Substitutions in a minibinder against a Sordariomycetes MHD2 domain-containing protein

The target is an MHD2 domain-containing protein from Sordariomycetes.

Target sequence: MDEPLRVLRRNLDFLSRALSAASLRRVWYEALYRLQDTLWNGVLVRQSFTALGAAQFAHDAGALLALVDRYLPAGSSALEPLRQGLRLLNLPSSSSAPAAGAGPTTMTLKEAADRAFASNEEARRLLEELGLEALTPTNARQILERRVENSESIGW

Starting binder sequence: SAYSKASLKKLSSDFEEVRKLVRKLLRAENAGEDEEIIKEIEDEVVEAISAVFDLLTSIIQEILDNAQQ

All structures and effects described here come from computer prediction, and none has been checked by experiment.

1. The first design makes T57->P and L64->A in the binder's second helix. T57 rests against target T38 and L39, and L64 against target Q47, F49, G53 and F57. The pair is predicted to diminish binding greatly, so the starting design remains the current lead. Proline keeps threonine's contacts, but alanine only grazes target Q47. A helix strained by proline and a vacated hydrophobic patch are both plausible causes.

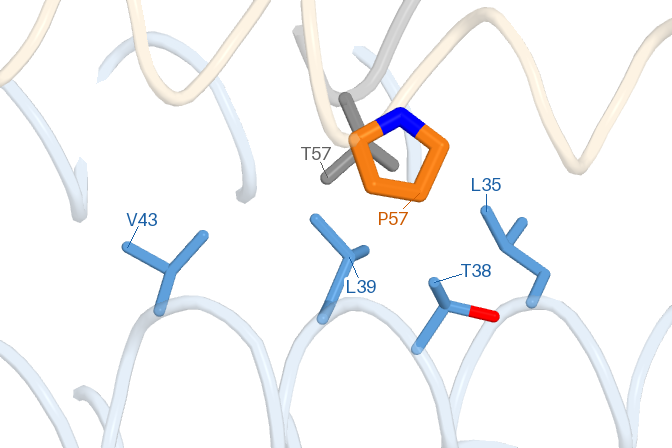
T57->P beside target L35, T38, L39 and V43, with the old side chain gray, the new one orange and the target's residues blue. These views use one predicted model apiece and draw its polar contacts as dashes; the text follows the consensus of the predictions, so the two can differ.

2. Next come L26->I, in the first helix, and D54->L, in the second. L26 touches target A18, and D54 hydrogen-bonds to target T38. The predicted effect is neutral, and neither substitution is kept. Isoleucine still meets target A18, while leucine gives up the hydrogen bond and hardly reaches T38, suggesting that this bond is dispensable.

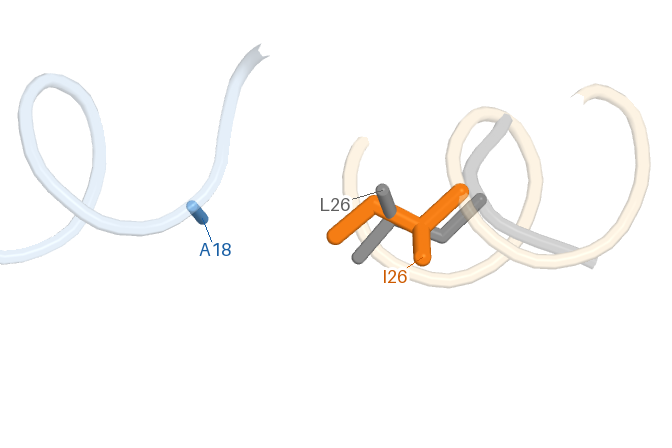
L26->I next to target A18.

3. This design combines R19->Y, L25->F and L56->Y. R19 hydrogen-bonds to target N11 and lies against F14, L25 skims target L19 and S23, and L56 contacts target P4 and L8. By the score it ties with the current lead, which stays. Y19 preserves the bond to target N11, F25 settles against target S23 and L24, and Y56 bonds to the backbone of target P4 and L8. Contacts with target F14, A18 and S23 made by other binder residues disappear, perhaps offsetting the gains.

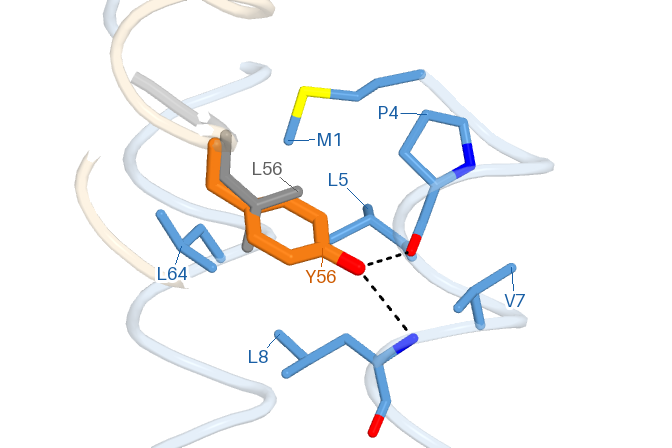
L56->Y among target residues including P4, L8 and L64.

4. The substitutions here are L11->A, E29->T and I49->A. L11 covers target P4 and V7, E29 hydrogen-bonds to target S23, and I49 sits against target W28 and A31. The calculation strongly disfavors the design. A11 and T29 make no lasting contact, A49 touches target V27 instead, and the binder shifts position. Shrinking two hydrophobic side chains probably removes support that holds the helices in place.

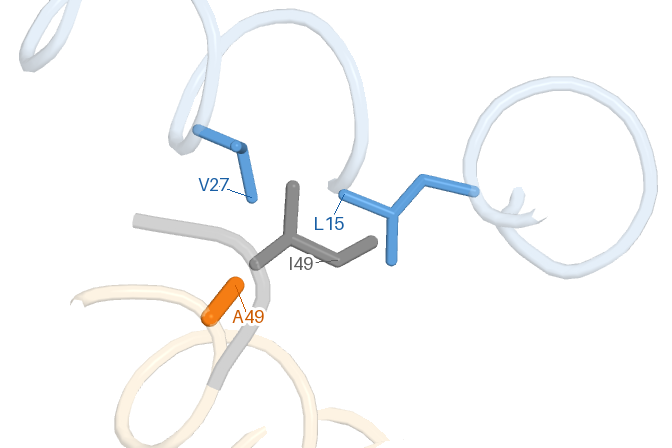
I49->A with target L15 and V27, the old binder overlaid on the new pose.

5. Now the binder takes F15->R, E42->I and I59->L. F15 lies across target V7, L8 and N11. E42 hydrogen-bonds to target S23, forms a salt bridge with R26 and touches V27, while I59 meets target P4. The result is inferior by the score. R15 leaves the phenylalanine's site and ends up near target R10, a like charge. I42 keeps only nonpolar contact with target R26 and V27, and L59 adds target M1. Putting a charge on a largely hydrophobic patch is a likely cost, though the lost polar bonds may also count.

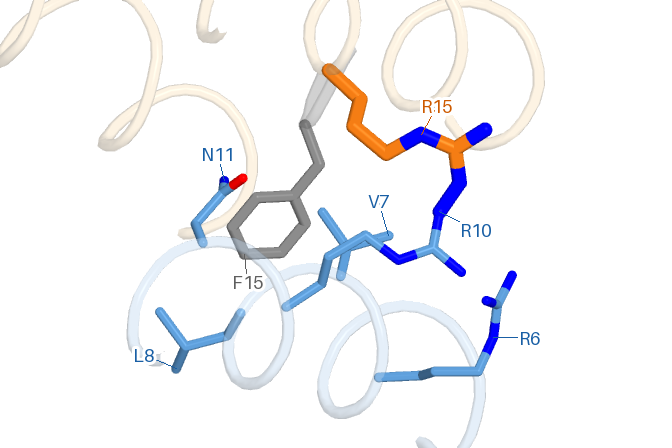
F15->R near target V7, L8, R10 and N11.

6. This design carries L11->K, F53->P and I63->T. L11 contacts target P4 and V7, F53 nests among target W28, A31, L32 and L35, and I63 touches target M1 and Q56. The predicted effect is strongly negative. K11 retains only target V7, P53 only L35, and T63 only Q56. Proline cannot fill the space of an aromatic ring and lacks the backbone NH a helix needs, so it is the chief suspect, but every substitution here sheds hydrophobic contact.

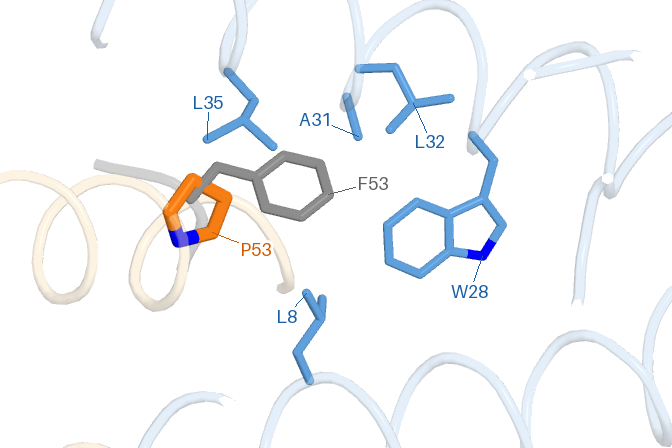
F53->P facing target W28, A31, L32 and L35.

7. V22->I and E29->G both fall in the first helix. V22 lies against target F14 and L19, and E29 bonds to target S23. Predicted binding is essentially unchanged, and the current lead stands. Isoleucine adds target L15, while glycine loses touch with the target. The E29 bond thus looks expendable, which points toward the alanines as the trouble in design 4.

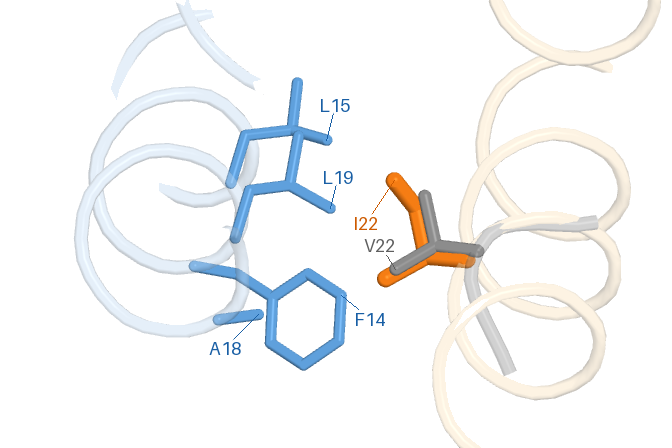
V22->I beside target F14, L15, A18 and L19.

8. Here F15->W is paired with D54->N. F15 contacts target V7, L8 and N11, and D54 bonds to target T38. The calculation has no real preference, so neither is adopted. Tryptophan keeps the old contacts and extends to target L15, and asparagine preserves the hydrogen bond. The site evidently has room for a larger ring, though the added contact brings no net gain in this pairing.

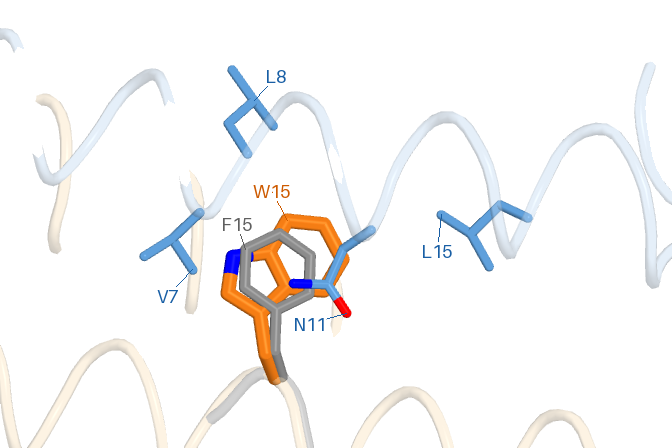
F15->W against target V7, L8, N11 and L15.

9. The next pair is F15->Y and F53->M, replacing the ring on target V7, L8 and N11 and the ring on target W28, A31, L32 and L35. It is predicted to diminish binding. Y15 contacts target R10 and N11 but leaves V7 and L8, perhaps because its hydroxyl fits poorly there. M53 holds target W28 and L35 but misses A31 and L32. A flexible chain may fill this hollow less well than a flat ring, although either substitution could explain the decline.

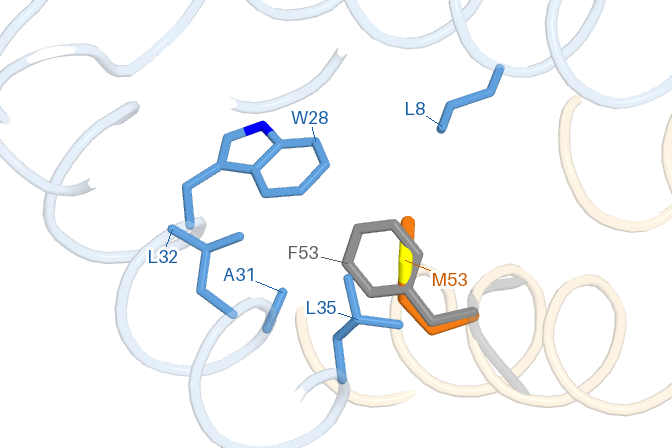
F53->M with target W28, A31, L32 and L35.

10. A51->I and L55->A alter second-helix residues that have no regular contact with the target. The design is level with the current lead by the score and is not kept. Neither new side chain engages the target, which probably explains why size matters little at these positions.

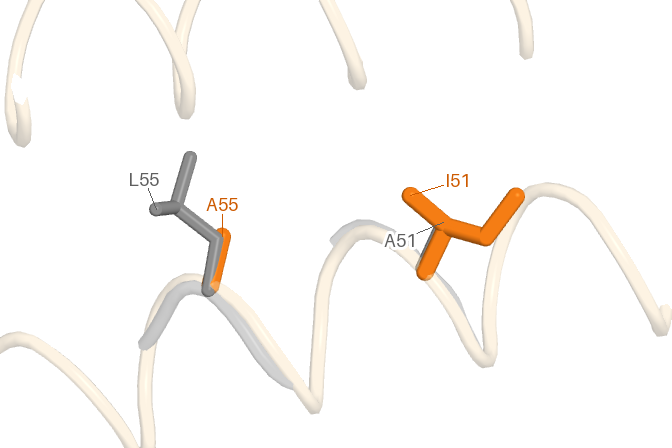
A51->I and L55->A, with no target residue near enough to draw.

11. This design introduces V18->Y and Q61->F. V18 touches target L15, and Q61 hydrogen-bonds to target Q47. It is disfavored by the calculation. Y18 adds a bond to the backbone of target N11, while F61 leans on target Q47 without bonding. Binder L26 also loses target A18, and binder L64 loses Q47. The bulky rings may displace their neighbors, or the missing Q47 bond may be the cost.

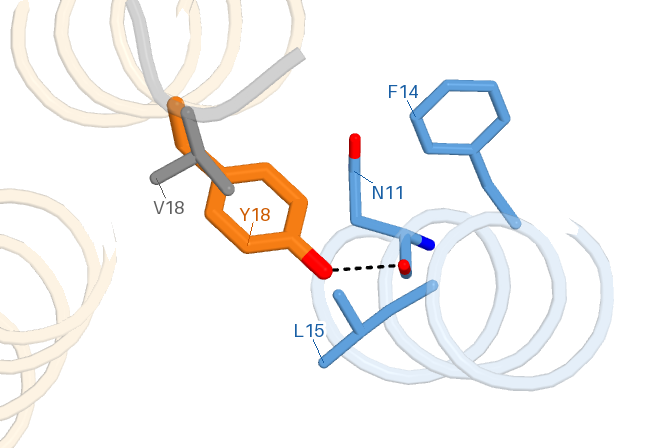
V18->Y near target N11, F14 and L15.

12. F15->W returns, this time with E42->Q. F15 sits on target V7, L8 and N11, while E42 bonds to target S23, pairs with R26 and touches V27. The combination is predicted to boost binding and becomes the current lead. W15 again reaches target L15. Q42 gives up the salt bridge but keeps the S23 bond and rests against target R26 and V27. Since tryptophan brought no gain in design 8, glutamine may be contributing, perhaps because a neutral amide is easier to bury than a charge. Neither substitution is tested alone, however.

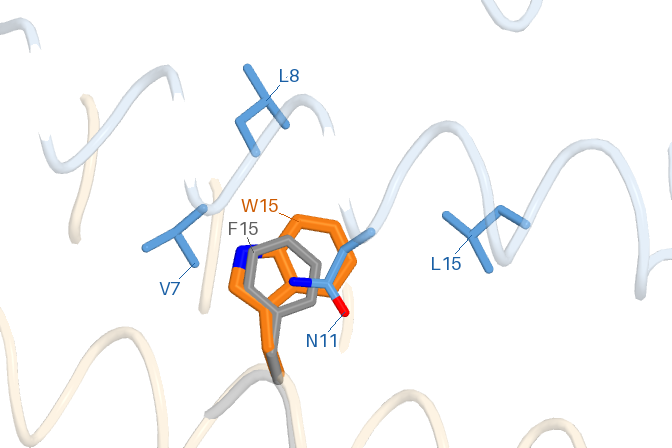
F15->W alongside target V7, L8, N11 and L15.

13. On this background come V46->L, I60->M and Q68->G. V46 contacts target V27, E30 and R34, and I60 contacts target M1, F57 and D60. Q68, in the binder's tail, hydrogen-bonds to target S48 and T50 and touches G53. The design is superior by the score, and all three substitutions pass into the current lead. L46 trades target V27 for A31, M60 reaches farther to target A61 and L64, and G68 makes no lasting contact. Binder S50 also gains a bond to target R34. The longer hydrophobic side chains plausibly fill the interface better, though their shares cannot be separated.

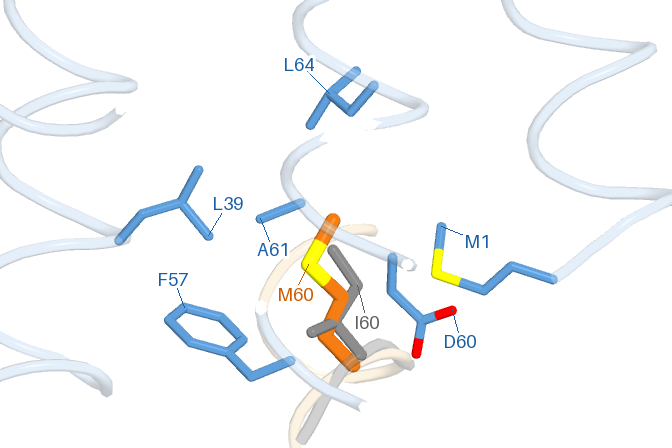
I60->M among target M1, F57, D60, A61 and L64.

14. The following design makes L25->M and Q61->N. L25 only brushes target L19 and S23, and Q61 bonds to target Q47. The predicted effect is negative. M25 contacts target S23 and L24, and N61 keeps the Q47 bond while adding one to the backbone of target G42. Elsewhere, binder V22, L26 and E29 lose target L19, A18 and S20, respectively. The new contacts do not explain the decline, but this loosening along the first helix might.

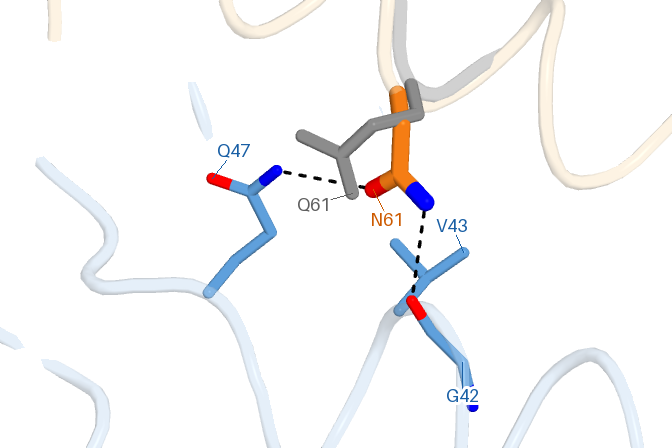
Q61->N beside target G42, V43 and Q47.

15. L11->Y and L26->Q replace leucines that now touch target P4 and A18, respectively. Predicted binding hardly moves, and the current lead is retained. Y11 covers target P4 and V7 and bonds to the P4 backbone, while Q26 still meets target A18. Tyrosine seems to supply the hydrophobic bulk that alanine and lysine did not, and position 26 appears undemanding.

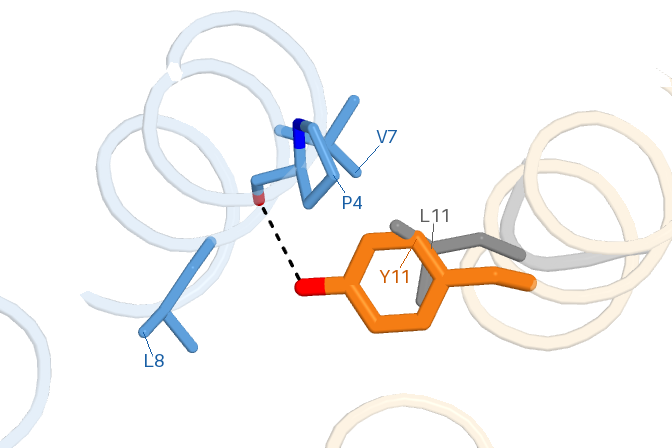
L11->Y against target P4, V7 and L8.

16. This design joins D43->W, M60->Y and L64->E. D43 has no regular target contact, M60 spans target M1, F57, D60, A61 and L64, and binder L64 lies on target F49, G53, Q56 and F57. The calculation disfavors it. W43 just grazes target R34, and Y60 gains target V43 but loses M1, A61 and L64. E64 abandons its patch and sits near the like charge of target D60. Repulsion and poorer hydrophobic filling are the likely causes.

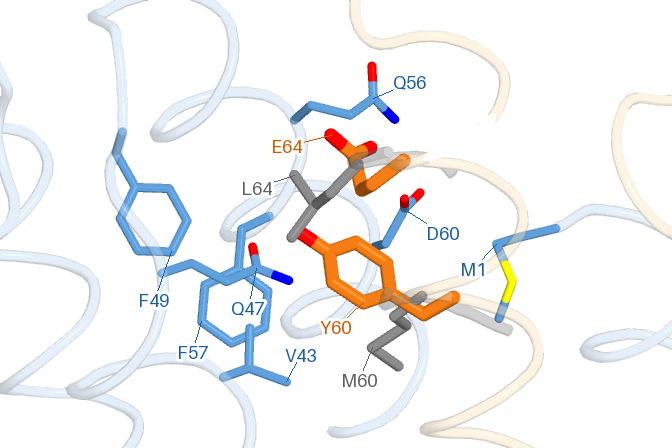
M60->Y and L64->E near target M1, V43, F49, F57 and D60.

The best design overall is design 13, which carries F15->W, E42->Q, V46->L, I60->M and Q68->G. It is predicted to bind better than the start, and its interface is modelled with confidence.

Final binder sequence: SAYSKASLKKLSSDWEEVRKLVRKLLRAENAGEDEEIIKEIQDEVLEAISAVFDLLTSIMQEILDNAGQ

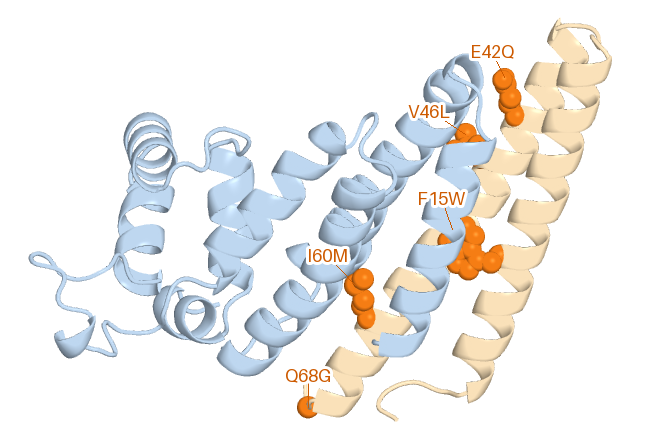
The whole final complex, with the target pale blue, the binder pale orange and the side chains that differ from the start as orange spheres.

The predictions favor a binder that lays hydrophobic side chains from both helices along this target, although the evidence comes from combined substitutions. On the first helix, they favor leucine or tyrosine at 11, against target P4, and tryptophan or phenylalanine at 15, over target V7 and L8. On the second, they favor isoleucine at 49 and phenylalanine at 53, around target W28 and A31, and leucine at 64, against target F49 and F57. The best design also has leucine at 46 and methionine at 60, both reaching new target residues.

Among polar positions, the calculation favors keeping glutamine at 61 for target Q47 and accepts neutral glutamine at 42 for target S23. The hydrogen bonds from binder 29, 54 and 68 appear optional, and positions 26, 51 and 55 tolerate change. The predictions argue against proline within the second helix, alanine in place of the large contact residues, a positive charge near target R10 and a negative charge near target D60. Extra bulk or an extra hydrogen bond often brings no predicted gain, especially when neighboring contacts are lost.